Reading the interface of a minibinder against a CENP-V/GFA domain-containing protein

The starting design is an 86-residue helical minibinder that lays its second helix across its target, a CENP-V/GFA domain-containing protein.

Target sequence: MNATPDIVAAAQERSGGCLCGRIRFTVKGPAVYPHTCSCPHCQKLGGGPMMWWAGFAPDGVTWTNGVEPTWFETFPGEAKRGFCPDCGSRLAAIDSDVPELGIVVTALDNTSGADLVPVNQSFRDNNVRWLPQVPDTQKKSPVG

Starting binder: MEKLDFEKFAKITKENFDEKREEAAEALKIAIRNIEEYPEAFTPEEKAYIFNNLREIIQKLRFNAPTGEQLEEVRELFKKLKELVQ

Backbone model:
């Protein structure tokens, strides 16, 4: 009865946007590498001990309200972060080392999909001591 | 030829990087060599696992490599990682 509700959701289009509603978007397809990150940039930009990320194919991301994020380079030529200049919401990431567009999962209207559950925490040694760490549940070699 | 130990690799990259930078760098070289020399021995899931850990190593080096020489080392690792993805 409850075997595949999240699989159906992952195959469908998801919507999201900033706090003030100026920037809206849709993403298609399943999330790639949902994870949290506790690096210093994520902590300063997000204002918390971690940010929650998931990658989506760039072809499947549409800025539906005619307004794209403003981009700030966190490492020149290597990494940039998209935000709403009106309300400050953190929305997206482009990194030169990955093909997917990173989406701040909490910018999605519905965050309950099984493919959004973090499978890892990057920079876990920089997490705050009072918060449990996200376990590494990524698939690994079956033999080794 | 030395084979990648996924459990050891994950531990060094996630929990001990600052204390074991040289060991982490060696693990990265081994992982890259294994994929290059034995590409059919890796499933897509195994490649993704290795890629995600290499990505974190590169990102940590960017935070901790402020000199020009260290920055060039990070750029070379980044270039290699991109070749493994492309």

All structures and outcomes here are computed, and none has been confirmed by experiment.

At one end of helix 2, binder E45, E46 and Y49 meet the target's tail at Q138 to S141. Midway, binder N52 hydrogen-bonds to target Q138, binder F51 and R55 rest on target V98, and R55 pairs with target D95. At the far end, binder R62 pairs with target E78, and binder F63 sits among target C39, P40, H41, F75 and F123. Each mutant is compared with the parent, the best design so far, and every edit is in the binder.

1. Problem: Is N52E+R55K+F63R predicted to be affinity-enhancing, affinity-reducing or neutral? Solution: Strongly affinity-reducing. The mutant cannot be placed reliably, so its contacts are unknown. The edits alter the partners of target Q138 and D95 and put a charge where a phenyl ring sat among mostly nonpolar groups. Any of these could be responsible.

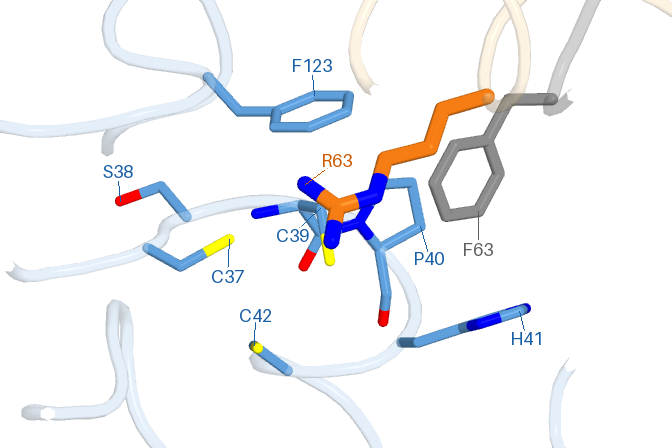
F63R laid onto the parent's pose near target C39, P40, H41 and F123, with the old side chain gray, the new one orange and target residues blue. Here and below, any dashes link polar atoms that lie close in one sampled model; only those that persist from model to model count as bonds in the text.

2. Problem: Could E46T+E56Y+L81Y give the binder a tighter predicted hold? Solution: Yes, a tighter hold, and this becomes the parent. Binder T46 still touches target S141 but lacks the hydrogen bond. Binder Y56 keeps target S122 and gives up F123, while position 81 on helix 3 stays clear of the target. The binder shifts, bringing its M1 to target V143 and its I50 to target S141, and parting its K14 from target D136. The new seating may explain the gain, but no single edit can be credited.

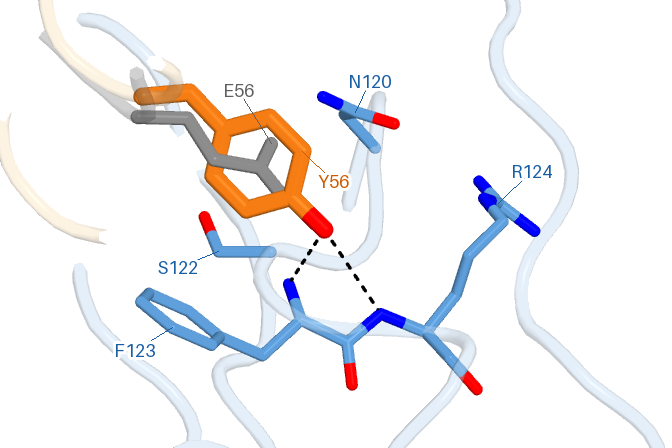
E56Y beside target N120, S122, F123 and R124.

3. Problem: Does T46D+Y56I represent an improvement in predicted binding? Solution: Yes, an improvement, and both edits carry forward. The two positions keep their respective partners, target S141 and S122, while binder K60 gains a salt bridge to target D125. The smaller isoleucine may let the helix settle, or aspartate may suit the target's lysine-bearing tail.

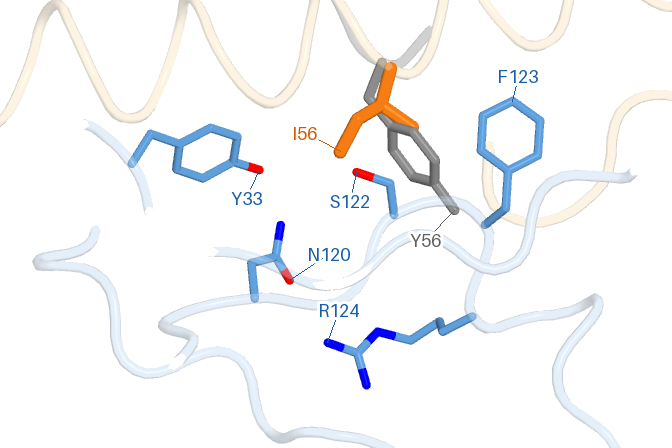
Y56I among target Y33, N120, S122 and F123.

4. Problem: How should F63W be classified for predicted affinity? Solution: Strongly affinity-reducing. Phenylalanine nestles against target C39, P40, H41, F75 and F123, whereas the tryptophan mutant has no dependable placement. Both side chains are aromatic, so this single edit suggests a pocket selective for size and shape.

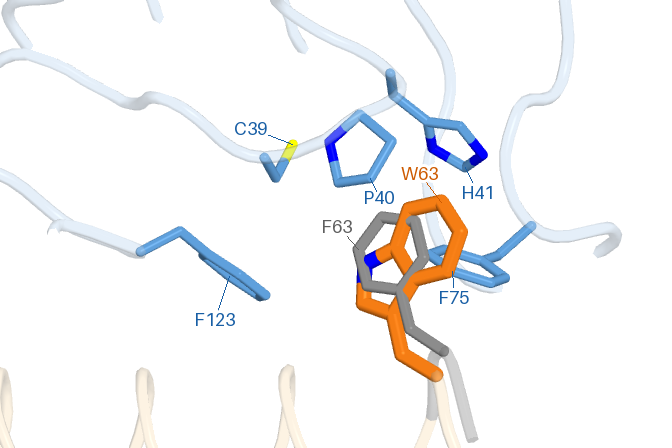
F63W with target C39, P40, H41, F75 and F123.

5. Problem: Could E2R+F51R+K82R tighten the modelled hold? Solution: No, a much looser hold. Binder R51 loses the phenylalanine's contact with target V98, and R2 loses a faint one with target V143. Binder R82 adds a hydrogen bond to the backbone of target D97, but binder R55 gives up its salt bridge to target D95. A plausible cause is that arginine covers valine poorly and crowds positive charge near binder R55.

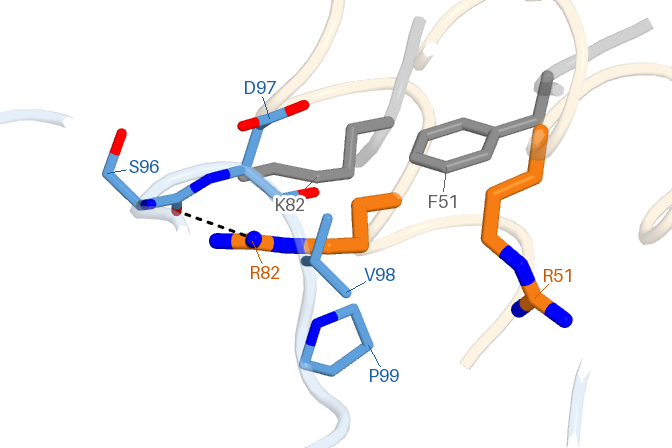
K82R and F51R near target S96, D97, V98 and P99.

6. Problem: Does K60V+R62W+R75N improve computed binding? Solution: No, a large regression, with no trustworthy bound structure. In the parent, binder K60 pairs with target D125, and binder R62 and R75 both pair with target E78. Removing these positive charges from an acidic surface probably hurts, although their separate shares are unknown.

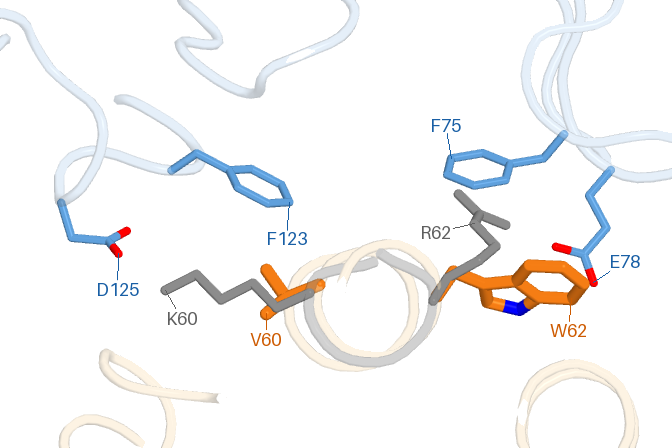
R62W and K60V laid onto the parent's pose beside target F75, E78, F123 and D125.

7. Problem: Is M1L+N52F expected to enhance affinity, reduce it or leave it alone? Solution: To reduce it greatly. Binder F52 still lies against target Y33, but its ring cannot reproduce the asparagine's hydrogen bond to target Q138. Binder L1 leaves target V143, and binder F51 and R55 slip off target V98. New hydrogen bonds elsewhere apparently do not compensate.

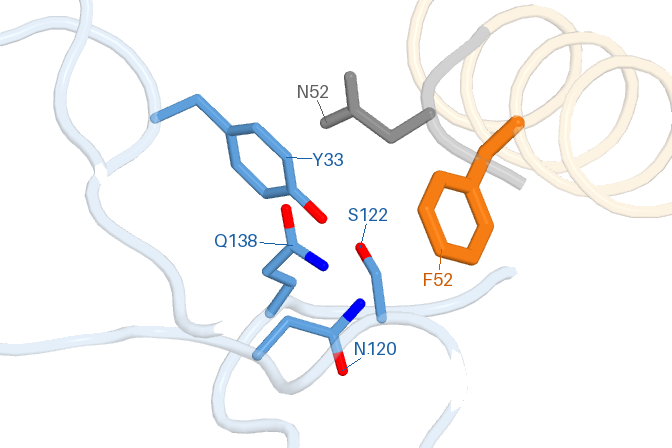
N52F with target Y33, N120, S122 and Q138.

8. Problem: Could L4T+Y49A+I50Y give a tighter predicted hold? Solution: No, a far looser one. Binder Y50 spreads along target K139 to P142, but A49 only grazes the tail that the tyrosine leaned on, and binder T4 loses target G144. The binder moves, shedding contacts with target V98 and V143. A ring at position 50 seems unable to offset the losses at 4 and 49.

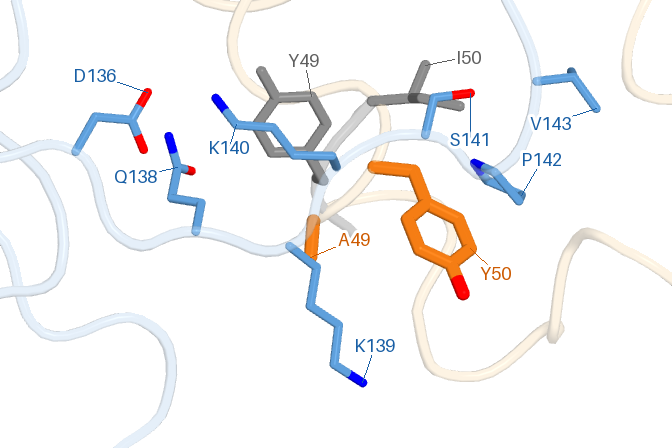
Y49A and I50Y along target Q138 to V143.

9. Problem: Does D46E represent an improvement in modelled binding? Solution: Yes, an improvement, and this becomes the parent. The restored glutamate has the same charge and one more methylene, and it reaches target P142 as well as S141. Binder L4 gains a backbone-to-backbone hydrogen bond with target V143, and binder Y49 bonds to the backbone of target G144. The longer reach appears to help seat the tail.

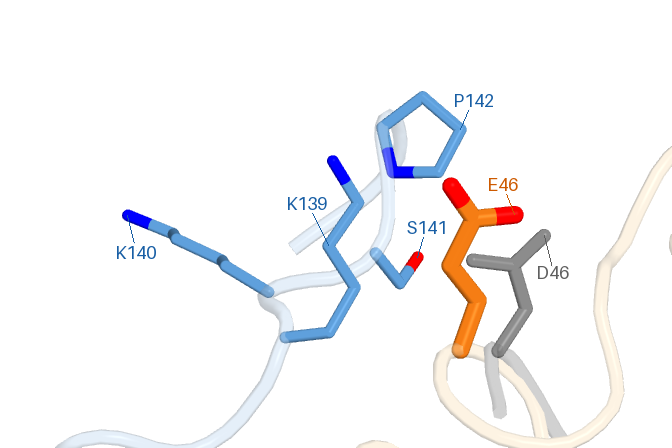
D46E beside target K139, K140, S141 and P142.

10. Problem: How should G68K+Y81L be classified for predicted affinity? Solution: Neutral, so the parent stays. On helix 3, binder K68 reaches target E78, which glycine did not, while position 81 has no lasting contact either way. An added contact need not bring a benefit.

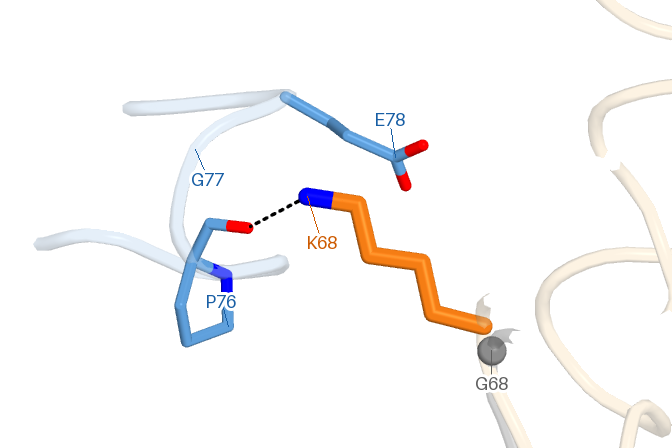
G68K near target P76, G77 and E78.

11. Problem: Could T43E+G68K+K82L tighten the computed hold? Solution: No, a looser hold. Binder E43, in a loop, stays off the target, and binder K68 merely brushes target P76 and E78. Binder K82 skimmed target S96 and D97, whereas leucine skims only D97. Binder Y49 also loses target K139, and binder R55 loses target D97. Removing a positive charge near that aspartate may contribute.

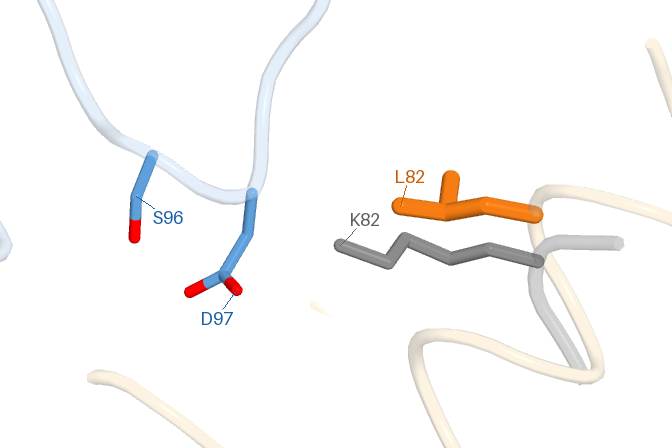
K82L beside target S96 and D97.

12. Problem: Does K82L alone improve predicted binding? Solution: No, a large regression. Leucine presses against target D97, the binder shifts, and its M1, L4 and F42 all lose target V143. Lysine probably suits this polar, acidic loop despite touching it so lightly. The contacts do not explain why the edit costs more alone than in mutant 11.

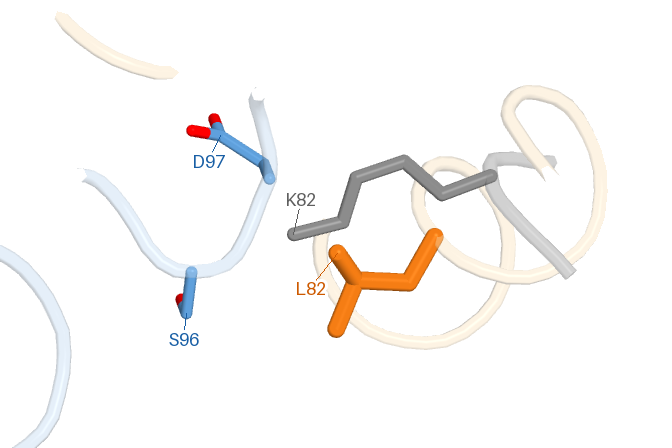
K82L near target S96 and D97, with the parent laid onto the new pose.

13. Problem: Is T43E+I56E+K82L predicted to be affinity-enhancing, affinity-reducing or neutral? Solution: Affinity-reducing. Binder E56 keeps target S122 and regains packing and a backbone hydrogen bond with target F123, yet binder Y49 lets go of target G144. Binder E43 and L82 make only glancing contacts. Since K82L is harmful alone, the decline cannot be pinned on I56E.

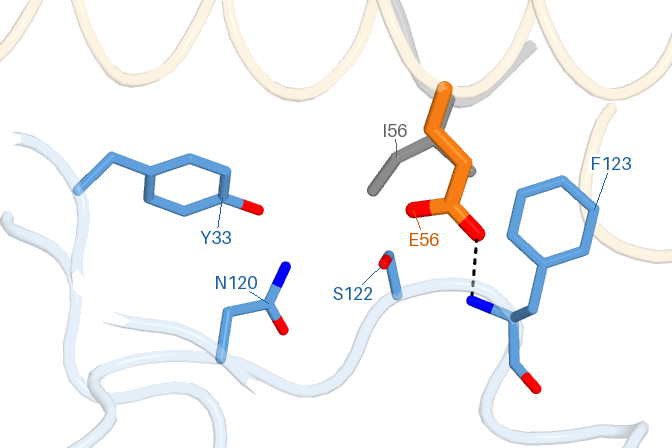
I56E among target Y33, N120, S122 and F123.

14. Problem: Could N34Q+E46Q+K80Q give a tighter modelled hold? Solution: No, a much looser hold. Binder Q46 trades target S141 for K140, binder Q34 on helix 1 loses a faint touch on target V143, and position 80 stays out of contact. The binder shifts, and its M1, L4 and F42 release target V143. The lost charge at 46 is a reasonable suspect, though it is not isolated.

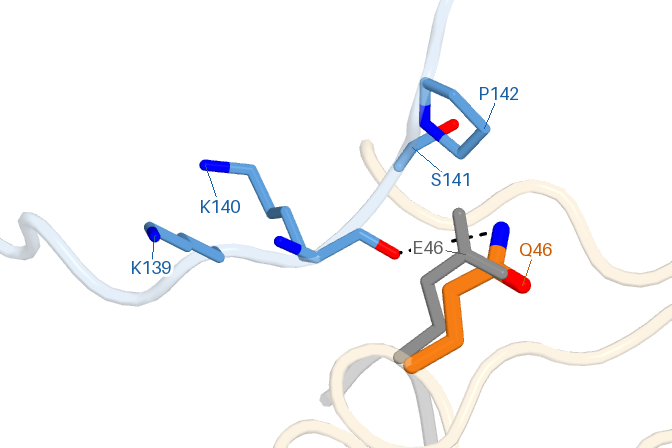
E46Q beside target K139, K140, S141 and P142.

15. Problem: Does G68K alone improve predicted binding? Solution: No; it is about the same, and the parent stays. Neither glycine nor lysine holds a contact here. Gains elsewhere, at target K139, F123 and E78, accompany losses at target G144 and V98. Together with mutant 10, this suggests that tyrosine and leucine serve about equally at binder position 81.

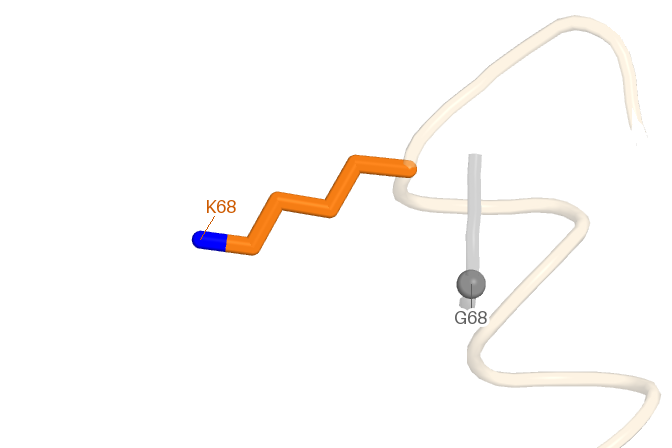
G68K with the parent laid onto the new pose and no target residue near enough to draw.

16. Problem: How should F6N+F51H be classified for computed affinity? Solution: Strongly affinity-reducing. Binder H51 exchanges packing on target V98 for a hydrogen bond to the backbone of target D97. Binder N6 loses a light touch on target G144, and the hydrogen bonds from binder L4 and Y49 to the tail disappear. Both edits make a nonpolar position polar, and either may be costly.

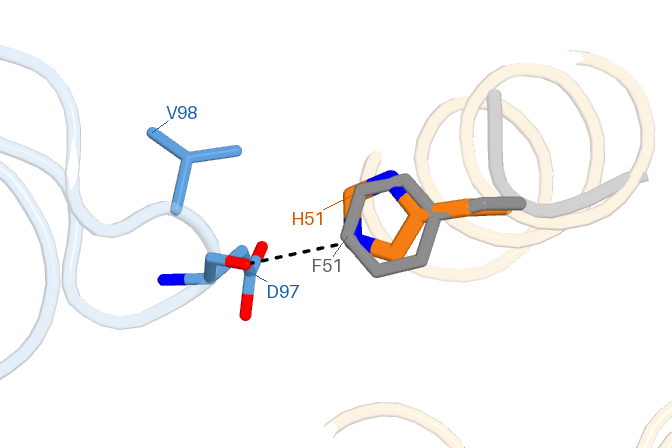
F51H beside target D97 and V98.

The best design overall is mutant 9, which is predicted to bind far better than the start. It differs by E56I+L81Y, since position 46 has returned to glutamate.

Final binder: MEKLDFEKFAKITKENFDEKREEAAEALKIAIRNIEEYPEAFTPEEKAYIFNNLRIIIQKLRFNAPTGEQLEEVRELFKKYKELVQ

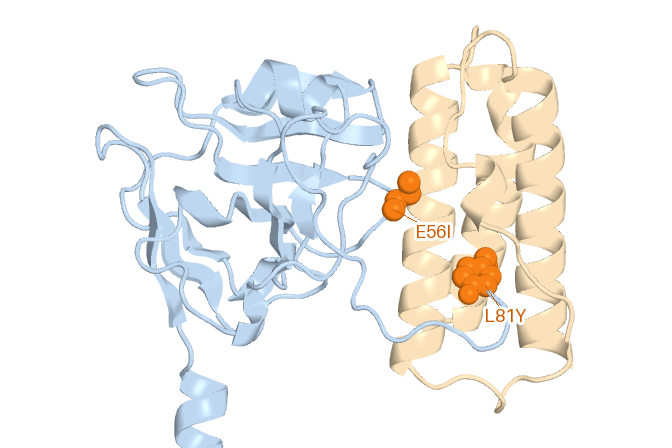
The final complex, with the target pale blue, the binder pale orange and side chains that differ from the start as orange spheres.

What does this target want from a binder? The predictions favor an interface carried by helix 2. Single edits give the clearest evidence: phenylalanine over tryptophan at binder position 63, glutamate over aspartate at 46 beside the target's tail, and, on helix 3, lysine over leucine at 82 near target D97.

Combined edits point more tentatively to isoleucine at 56, tyrosine at 49, a nonpolar ring at 51 against target V98, and asparagine at 52 for target Q138. The favored design also sets binder R55, K60, R62 and R75 opposite target D95, D125 and E78, and holds target V143 with binder M1, L4 and F42. Binder positions 68 and 81 appear tolerant of the residues tried. The predictions favor avoiding extra bulk at 63, the loss of positive charges facing the target's acids, and edits that gain a local contact while dislodging the target's tail.